Student: What surface does this 85-residue minibinder cover on its target, the UPF0033 domain-containing protein from Pyrodictium delaneyi?

The target: MAQQGEVVDLRGKICPEPYVRAMKLLEQAPKGSVLRIVMDSWRRVIMLVSAVKALGMKVDVAKHDEKSFLITIEKSVEEKKEKS

The starting binder: GSSSSSKLSKFEKIQKKIIKLFRRFDKEILKIDDDEISPDFVLKIIKFLLNGGSDRKKFRRKFKIFAKKFDKFLNLILEIFKELQ

Folding the sequences together gives this model.
């Protein structure tokens, strides 16, 4: 029941696809919050980082352990002034 | 403006674009053994690209030691980041 660190561990997950799950979590996250995700696949990490950059959000990647990454995403209050 | 009935969120549009890009390169990516690519190597690439280092020449010079072995991998990553700028 602890929410310490707000870290979502997606290591070893294949279904649902970790990238898809991470994007859903990011979409549902409150604006201005920080999402921390652990992944163990460079492919998924690059996919997520690329998507977050395309959304105009701040992202950083750090080494989590020997074979995994910690992706820290700051969900911006607003993306670029895009109106539709 | 043209009428648009787009119901896809920005997240869904970006998510699908990234999937399409990786699908284009899946044949080359799947040939790369995940055990041969260290997290430190991937991290250096990602941090370089996040700091605006999408210049192909600078990118390949920075990682020239790895370029002999992972040329296709480096080119794929660079191409993905450039398409998203």
């Amino acid at each position: 029941m602890a929410q310490q660190g707000e870290v979502v561990d997606l290591r070893g997950k294949i279904c649902p696809e970790p990238y898809v799950r991470a994007m859903k979590l990011l979409e549902q996250a409150p604006k201005g919050s920080v999402l921390r995700i652990v992944m163990d696949s460079w492919r998924r990490v690059i996919m997520l980082v690329s998507a977050v950059k395309a959304l105009g959000m701040k992202v950083d990647v750090a080494k989590h352990d020997e074979k995994s990454f910690l992706i820290t995403i700051e969900k911006s209050v607003e993306e670029k002034k895009e109106k539709s | 403006g043209s009428s648009s009935s787009s119901k896809l969120s920005k997240f869904e549009k970006i998510q699908k674009k990234i999937i399409k890009l990786f699908r284009r390169f899946d044949k080359e990516i799947l040939k790369i053994d995940d055990d041969e690519i260290s997290p430190d190597f991937v991290l250096k690439i990602i941090k370089f690209l996040l700091n605006g280092g999408s210049d192909r020449k600078k990118f390949r010079r920075k990682f020239k030691i790895f370029a002999k072995k992972f040329d296709k991998f480096l080119n794929l990553i660079l191409e993905i980041f450039k398409e998203l700028q």

Tutor: It covers a largely hydrophobic stretch of helices and the strands beside them. Binder helix 1 runs from around target Leu55 past Tyr19 to Trp42, helix 2 meets the strands at target Val61 and Phe69, and helix 3 lies by target Ile46 and Ser50. Every structure here is predicted, and every binding outcome is inferred from those structures, not measured.

Student: With that binder as the reference, what do p.Leu50Ser and p.Phe73Leu do?

Tutor: Predicted binding is about unchanged, so the reference stays. Ser50 gives up leucine's packing against target Val49, Lys53 and Val59, and Leu73 keeps target Trp42 but loses Ile46. The contacts don't explain why this is tolerated.

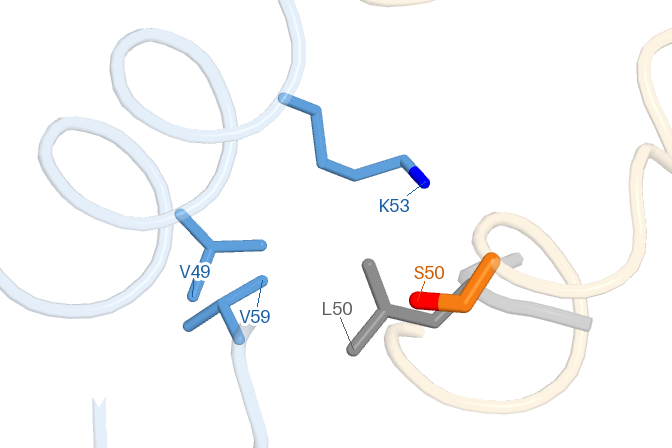
Substitution p.Leu50Ser beside target Val49, Lys53 and Val59, with the old side chain gray, the new one orange and target residues blue. Only one of the repeated predictions is pictured each time, with dashes for its possible hydrogen bonds; only those that persist from model to model count as bonds in the text.

Student: And p.Phe22Met with p.Asp40Glu?

Tutor: Predicted binding again holds level, and neither is kept. In helix 1, Met22 retains target Met47 but loses Arg43 and Ile46. Glu40 preserves aspartate's charge and its salt bridge to target Lys63.

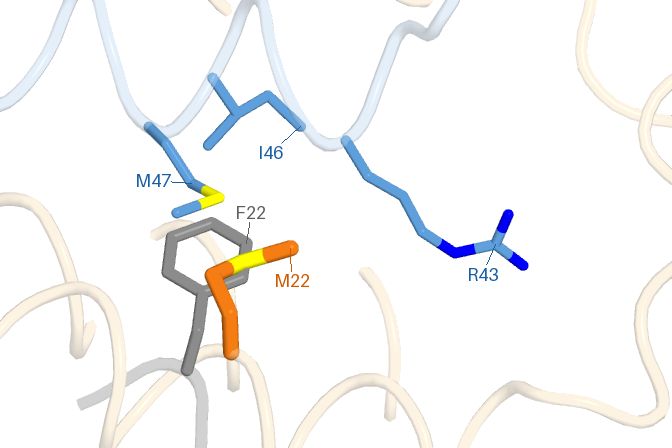
Substitution p.Phe22Met with target Arg43, Ile46 and Met47.

Student: What about p.Phe11Met, p.Ile32Met and p.Leu43Glu?

Tutor: This variant is predicted to diminish binding. Binder Phe11 nestles among target Met23, Leu26, Glu27, Leu55 and Met57, whereas methionine reaches only Glu27 and Leu55. Glu43 loses target Val61 and Lys63. The lost packing probably outweighs Met32's new backbone hydrogen bond to target Arg43.

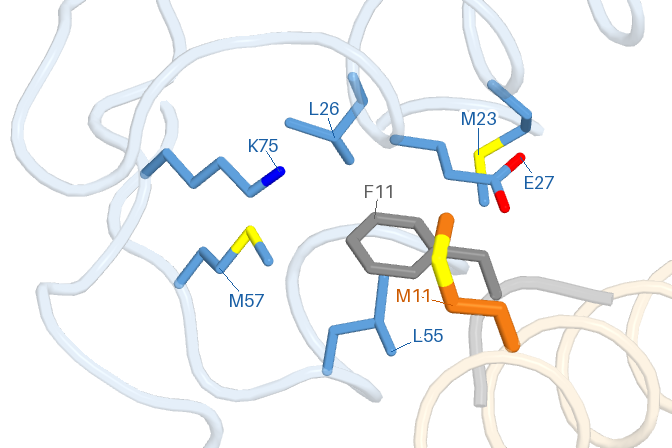
Substitution p.Phe11Met among target Met23, Leu26, Glu27, Leu55 and Met57.

Student: How do p.Asp26Pro, p.Asp34Ala and p.Ile46Arg fare?

Tutor: Predicted binding is far weaker, and the binder cannot be placed reliably. Any could contribute: proline disrupts helices, alanine cannot make aspartate's hydrogen bond to target Trp42, and arginine brings charge where isoleucine meets target Ile46, Val49 and Val61.

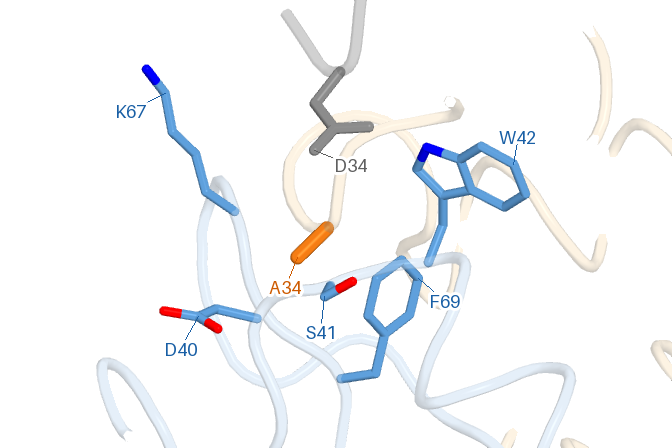
Substitution p.Asp34Ala, laid onto the reference pose, near target Trp42, Lys67 and Phe69.

Student: What of p.Asp26Glu with p.Asp34Glu?

Tutor: The pair is predicted to boost binding, and this variant becomes the reference. In the binder's loop, Glu34 still rests on target Trp42 but trades the hydrogen bond for a salt bridge to target Arg43, plausibly through its longer reach. Binder position 26 loses its marginal touch on that arginine. Neither substitution is isolated.

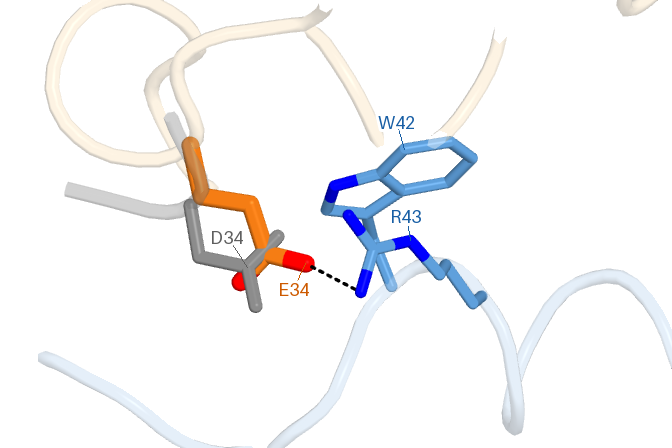
Substitution p.Asp34Glu with target Trp42 and Arg43.

Student: And p.Ile32Leu with p.Glu34Phe?

Tutor: Predicted binding is weaker. Both loop positions let go of target Trp42, position 34 loses its salt bridge, and the binder shifts. Binder Glu26 now pairs with target Arg43, apparently without compensating.

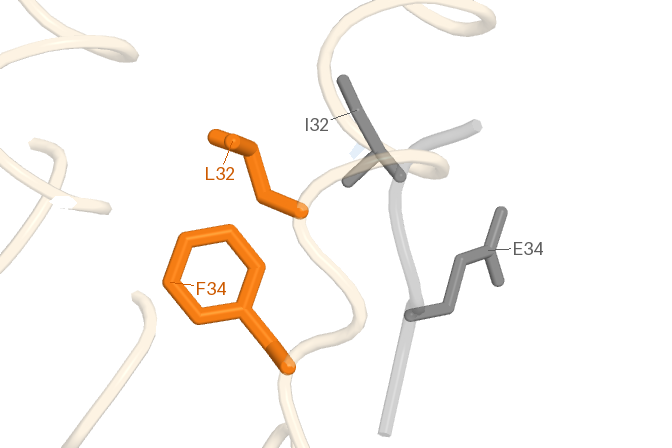
Substitutions p.Glu34Phe and p.Ile32Leu, with the old binder laid onto the new pose.

Student: What happens with p.Phe11Leu, p.Phe22Gln and p.Leu43Thr?

Tutor: They are predicted to diminish binding. Leu11 keeps only target Leu55, Gln22 only target Met47, and Thr43 loses target Lys63 and Phe69. Smaller or more polar side chains seem to cover these patches less fully.

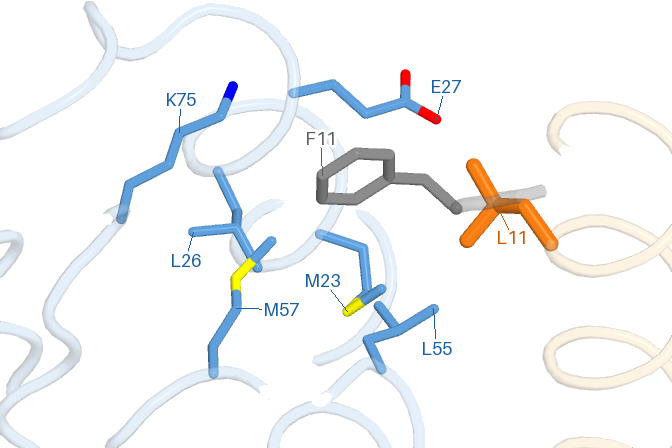
Substitution p.Phe11Leu among target Leu26, Glu27, Leu55 and Met57.

Student: How about p.Ile18Thr, p.Leu43Ile and p.Ile65Ser?

Tutor: Predicted binding is stronger, and all three enter the reference. In helix 1, Thr18 gives up target Ser50 and Ala51 but hydrogen-bonds to Tyr19, a suitable partner for a hydroxyl. Ile43 keeps leucine's contacts on the strands, and position 65 stays off the interface. The hydrogen bond may help, though credit can't be assigned.

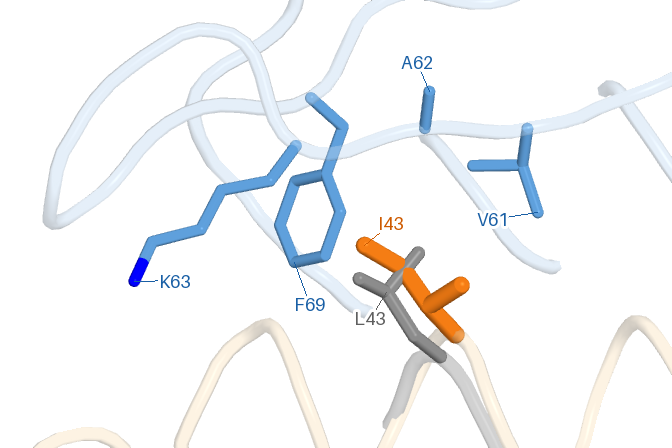
Substitution p.Leu43Ile against target Val61, Ala62, Lys63 and Phe69.

Student: And p.Pro39Val with p.Leu84Val?

Tutor: Together they are predicted to boost binding, giving a new reference. In helix 2, Val39 keeps proline's contacts with target Lys67 and Phe69 and adds Lys63 and Glu66. Val84 stays against target Ser50, whose backbone gains a hydrogen bond from binder Gln85. Either region could account for the gain.

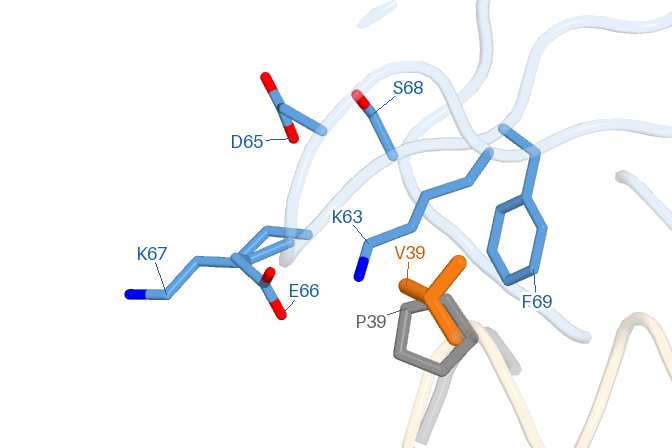
Substitution p.Pro39Val beside target Lys63, Glu66, Lys67 and Phe69.

Student: What do p.Leu30Pro, p.Val42Thr and p.Ser54Phe do?

Tutor: Predicted binding is weaker. Binder Val42, in helix 2, touches target Trp42 and Phe69, while the similarly shaped but polar threonine keeps only Phe69. Positions 30 and 54 have no lasting target contact either way, although proline may strain helix 1.

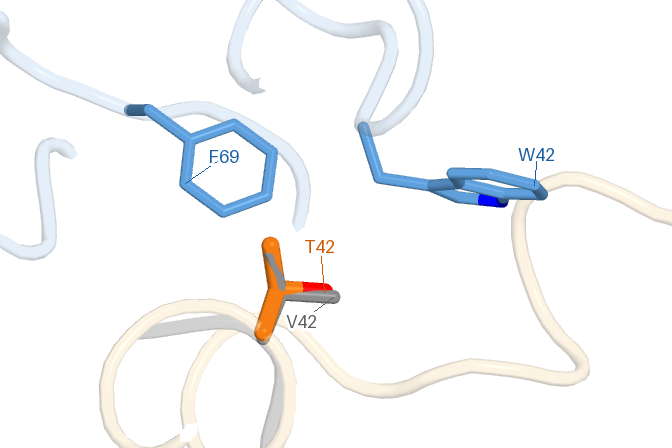
Substitution p.Val42Thr with target Trp42 and Phe69.

Student: What about p.Gly1Ser, p.Gln15Met and p.Phe22Trp?

Tutor: This set is predicted to diminish binding. Met15 adds target Val20 to glutamine's Tyr19 and Met23, Trp22 keeps target Arg43 and Met47, and position 1 remains free. Elsewhere, binder Val39 and Asp40 lose some packing, but the cause is unclear.

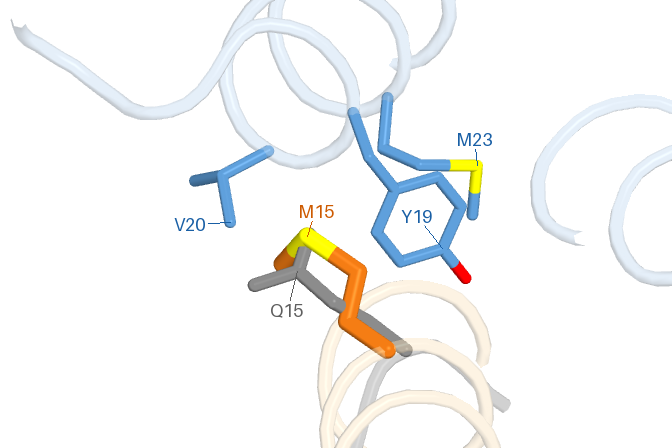
Substitution p.Gln15Met with target Tyr19, Val20 and Met23.

Student: And just p.Gln15Met with p.Phe22Trp?

Tutor: Predicted binding is still weaker than the reference's, so the decline doesn't require Ser1. Met15 again gains target Val20, while Trp22 here loses target Arg43.

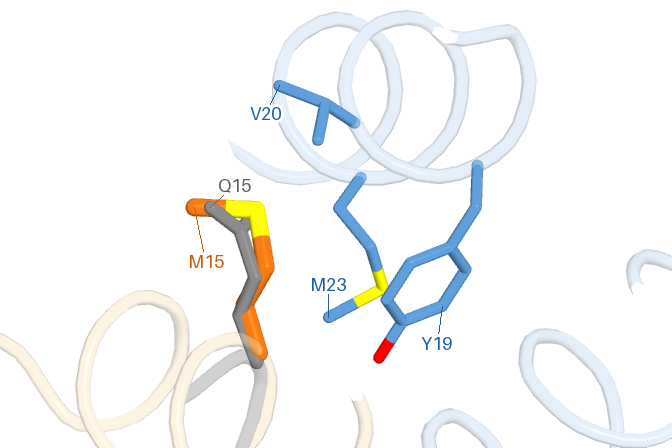
Substitution p.Gln15Met beside target Tyr19, Val20 and Met23.

Student: How does p.Asp33Ser with p.Val42Thr fare?

Tutor: It is predicted to diminish binding. Loop position 33 has no stable target partner before or after. Thr42 again loses target Trp42, and binder Lys47 loses its hydrogen bond to the backbone of target Val61.

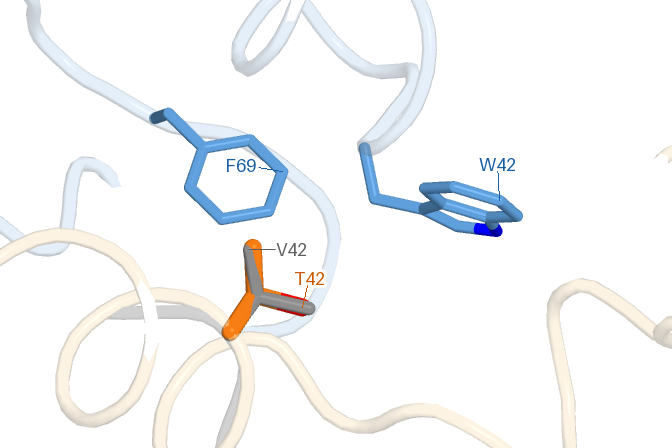
Substitution p.Val42Thr beside target Trp42 and Phe69.

Student: And p.Gln15Met with p.Asp33Ser?

Tutor: Here too, predicted binding is weaker. Met15 adds target Val20 and Ser33 stays off the interface, so the contacts offer no explanation.

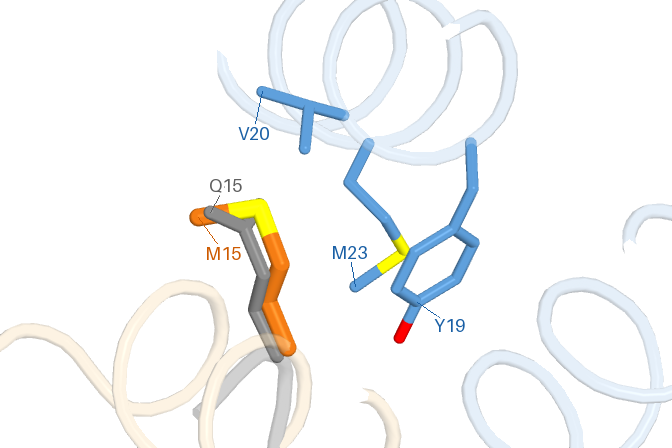
Substitution p.Gln15Met near target Tyr19, Val20 and Met23.

Student: What of p.Phe11Leu, p.Gln15Ile and p.Ile46Asp?

Tutor: Predicted binding is far weaker, with no trustworthy pose to inspect. Binder position 46 again puts charge against target Ile46, Val49 and Val61, which is probably costly. Losing the binder's Phe11 ring or polar Gln15 could also matter.

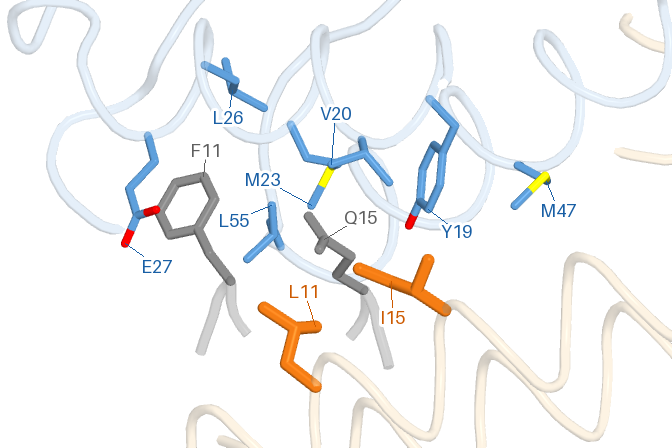
Substitutions p.Phe11Leu and p.Gln15Ile, laid onto the reference pose, near target Tyr19, Met23, Leu26 and Leu55.

Student: What happens with p.Phe22Trp and p.Val42Thr?

Tutor: They are predicted to diminish binding. Trp22 adds target Trp42 and Ile46, and Thr42 keeps both of valine's aromatic partners, so losing target Trp42 can't explain every Thr42 variant. All of them do lose binder Lys47's hydrogen bond to target Val61, suggesting that helix 2 sits less well.

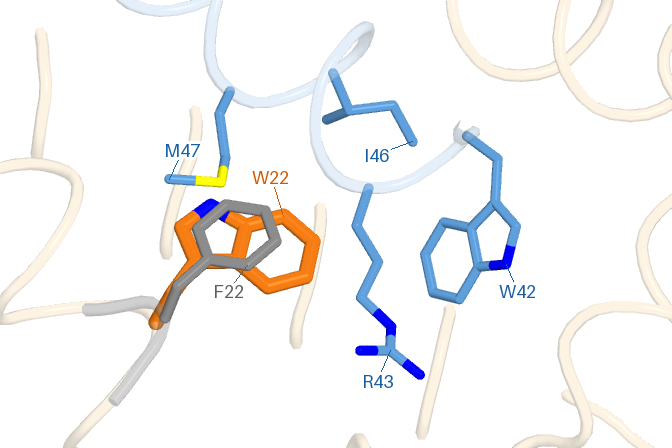
Substitution p.Phe22Trp among target Trp42, Arg43, Ile46 and Met47.

Student: And p.Phe22Trp with p.Ile80Phe?

Tutor: Predicted binding is weaker. In helix 3, Ile80 only grazes target Ile46, whereas phenylalanine lies against target Ile46, Met47 and Ser50. Trp22 adds target Trp42. However, binder Ile29 loses target Arg43 and binder Ile32 loses target Trp42, so the larger rings may displace existing packing.

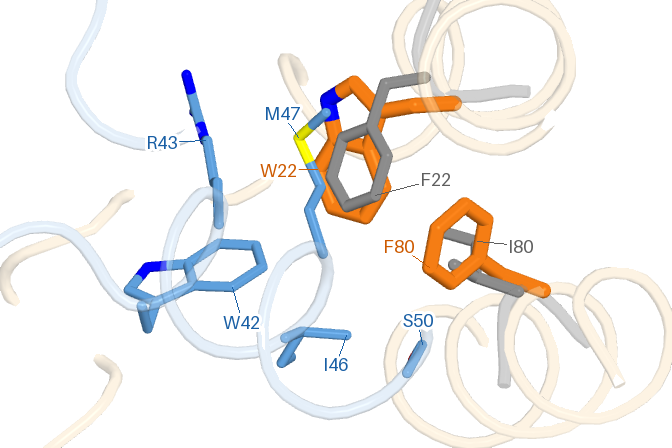
Substitutions p.Phe22Trp and p.Ile80Phe with target Trp42, Arg43, Ile46, Met47 and Ser50.

Student: Which design comes out best overall?

Tutor: The one carrying p.Ile18Thr, p.Asp26Glu, p.Asp34Glu, p.Pro39Val, p.Leu43Ile, p.Ile65Ser and p.Leu84Val. Its predicted binding is far stronger than the starting binder's, and its interface is modelled with confidence.

Its sequence: GSSSSSKLSKFEKIQKKTIKLFRRFEKEILKIDEDEISVDFVIKIIKFLLNGGSDRKKFRRKFKSFAKKFDKFLNLILEIFKEVQ

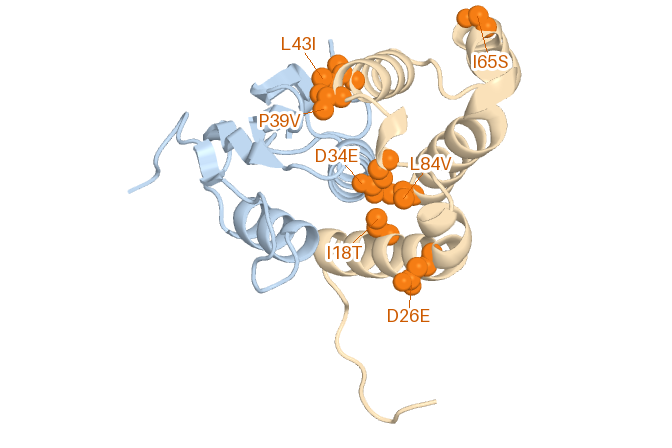
The whole final complex, with the target pale blue, the binder pale orange and side chains that differ from the start as orange spheres.

Student: So what does this target want from a binder?

Tutor: The predictions favor fitted hydrophobic packing. On binder helix 1, that means aromatic Phe11 by target Met23 and Leu55, Ile14 by target Ala51, and Phe22 by target Met47, though methionine is tolerated at 22 in one pairing. Binder Ile29, Ile32 and Glu34 gather around target Trp42. On helix 2, aliphatic Val39, Val42, Ile43 and Ile46 cover the surface around target Val61 and Phe69.

Polar partners complete the favored interface: binder Gln15 and Thr18 at target Tyr19, and binder Asp40 and Lys47 opposite target Lys63 and Asp60. Glu34's salt bridge is absent from the final model, so its importance is uncertain.

The predictions disfavor variants with charge at binder position 46 most of all, followed by those with smaller side chains at 11, polar ones at 42 or 43, methionine at 15 or tryptophan at 22. These lessons come from combined substitutions, so each remains an inference, but extra bulk and extra contact repeatedly fail to bring stronger predicted binding.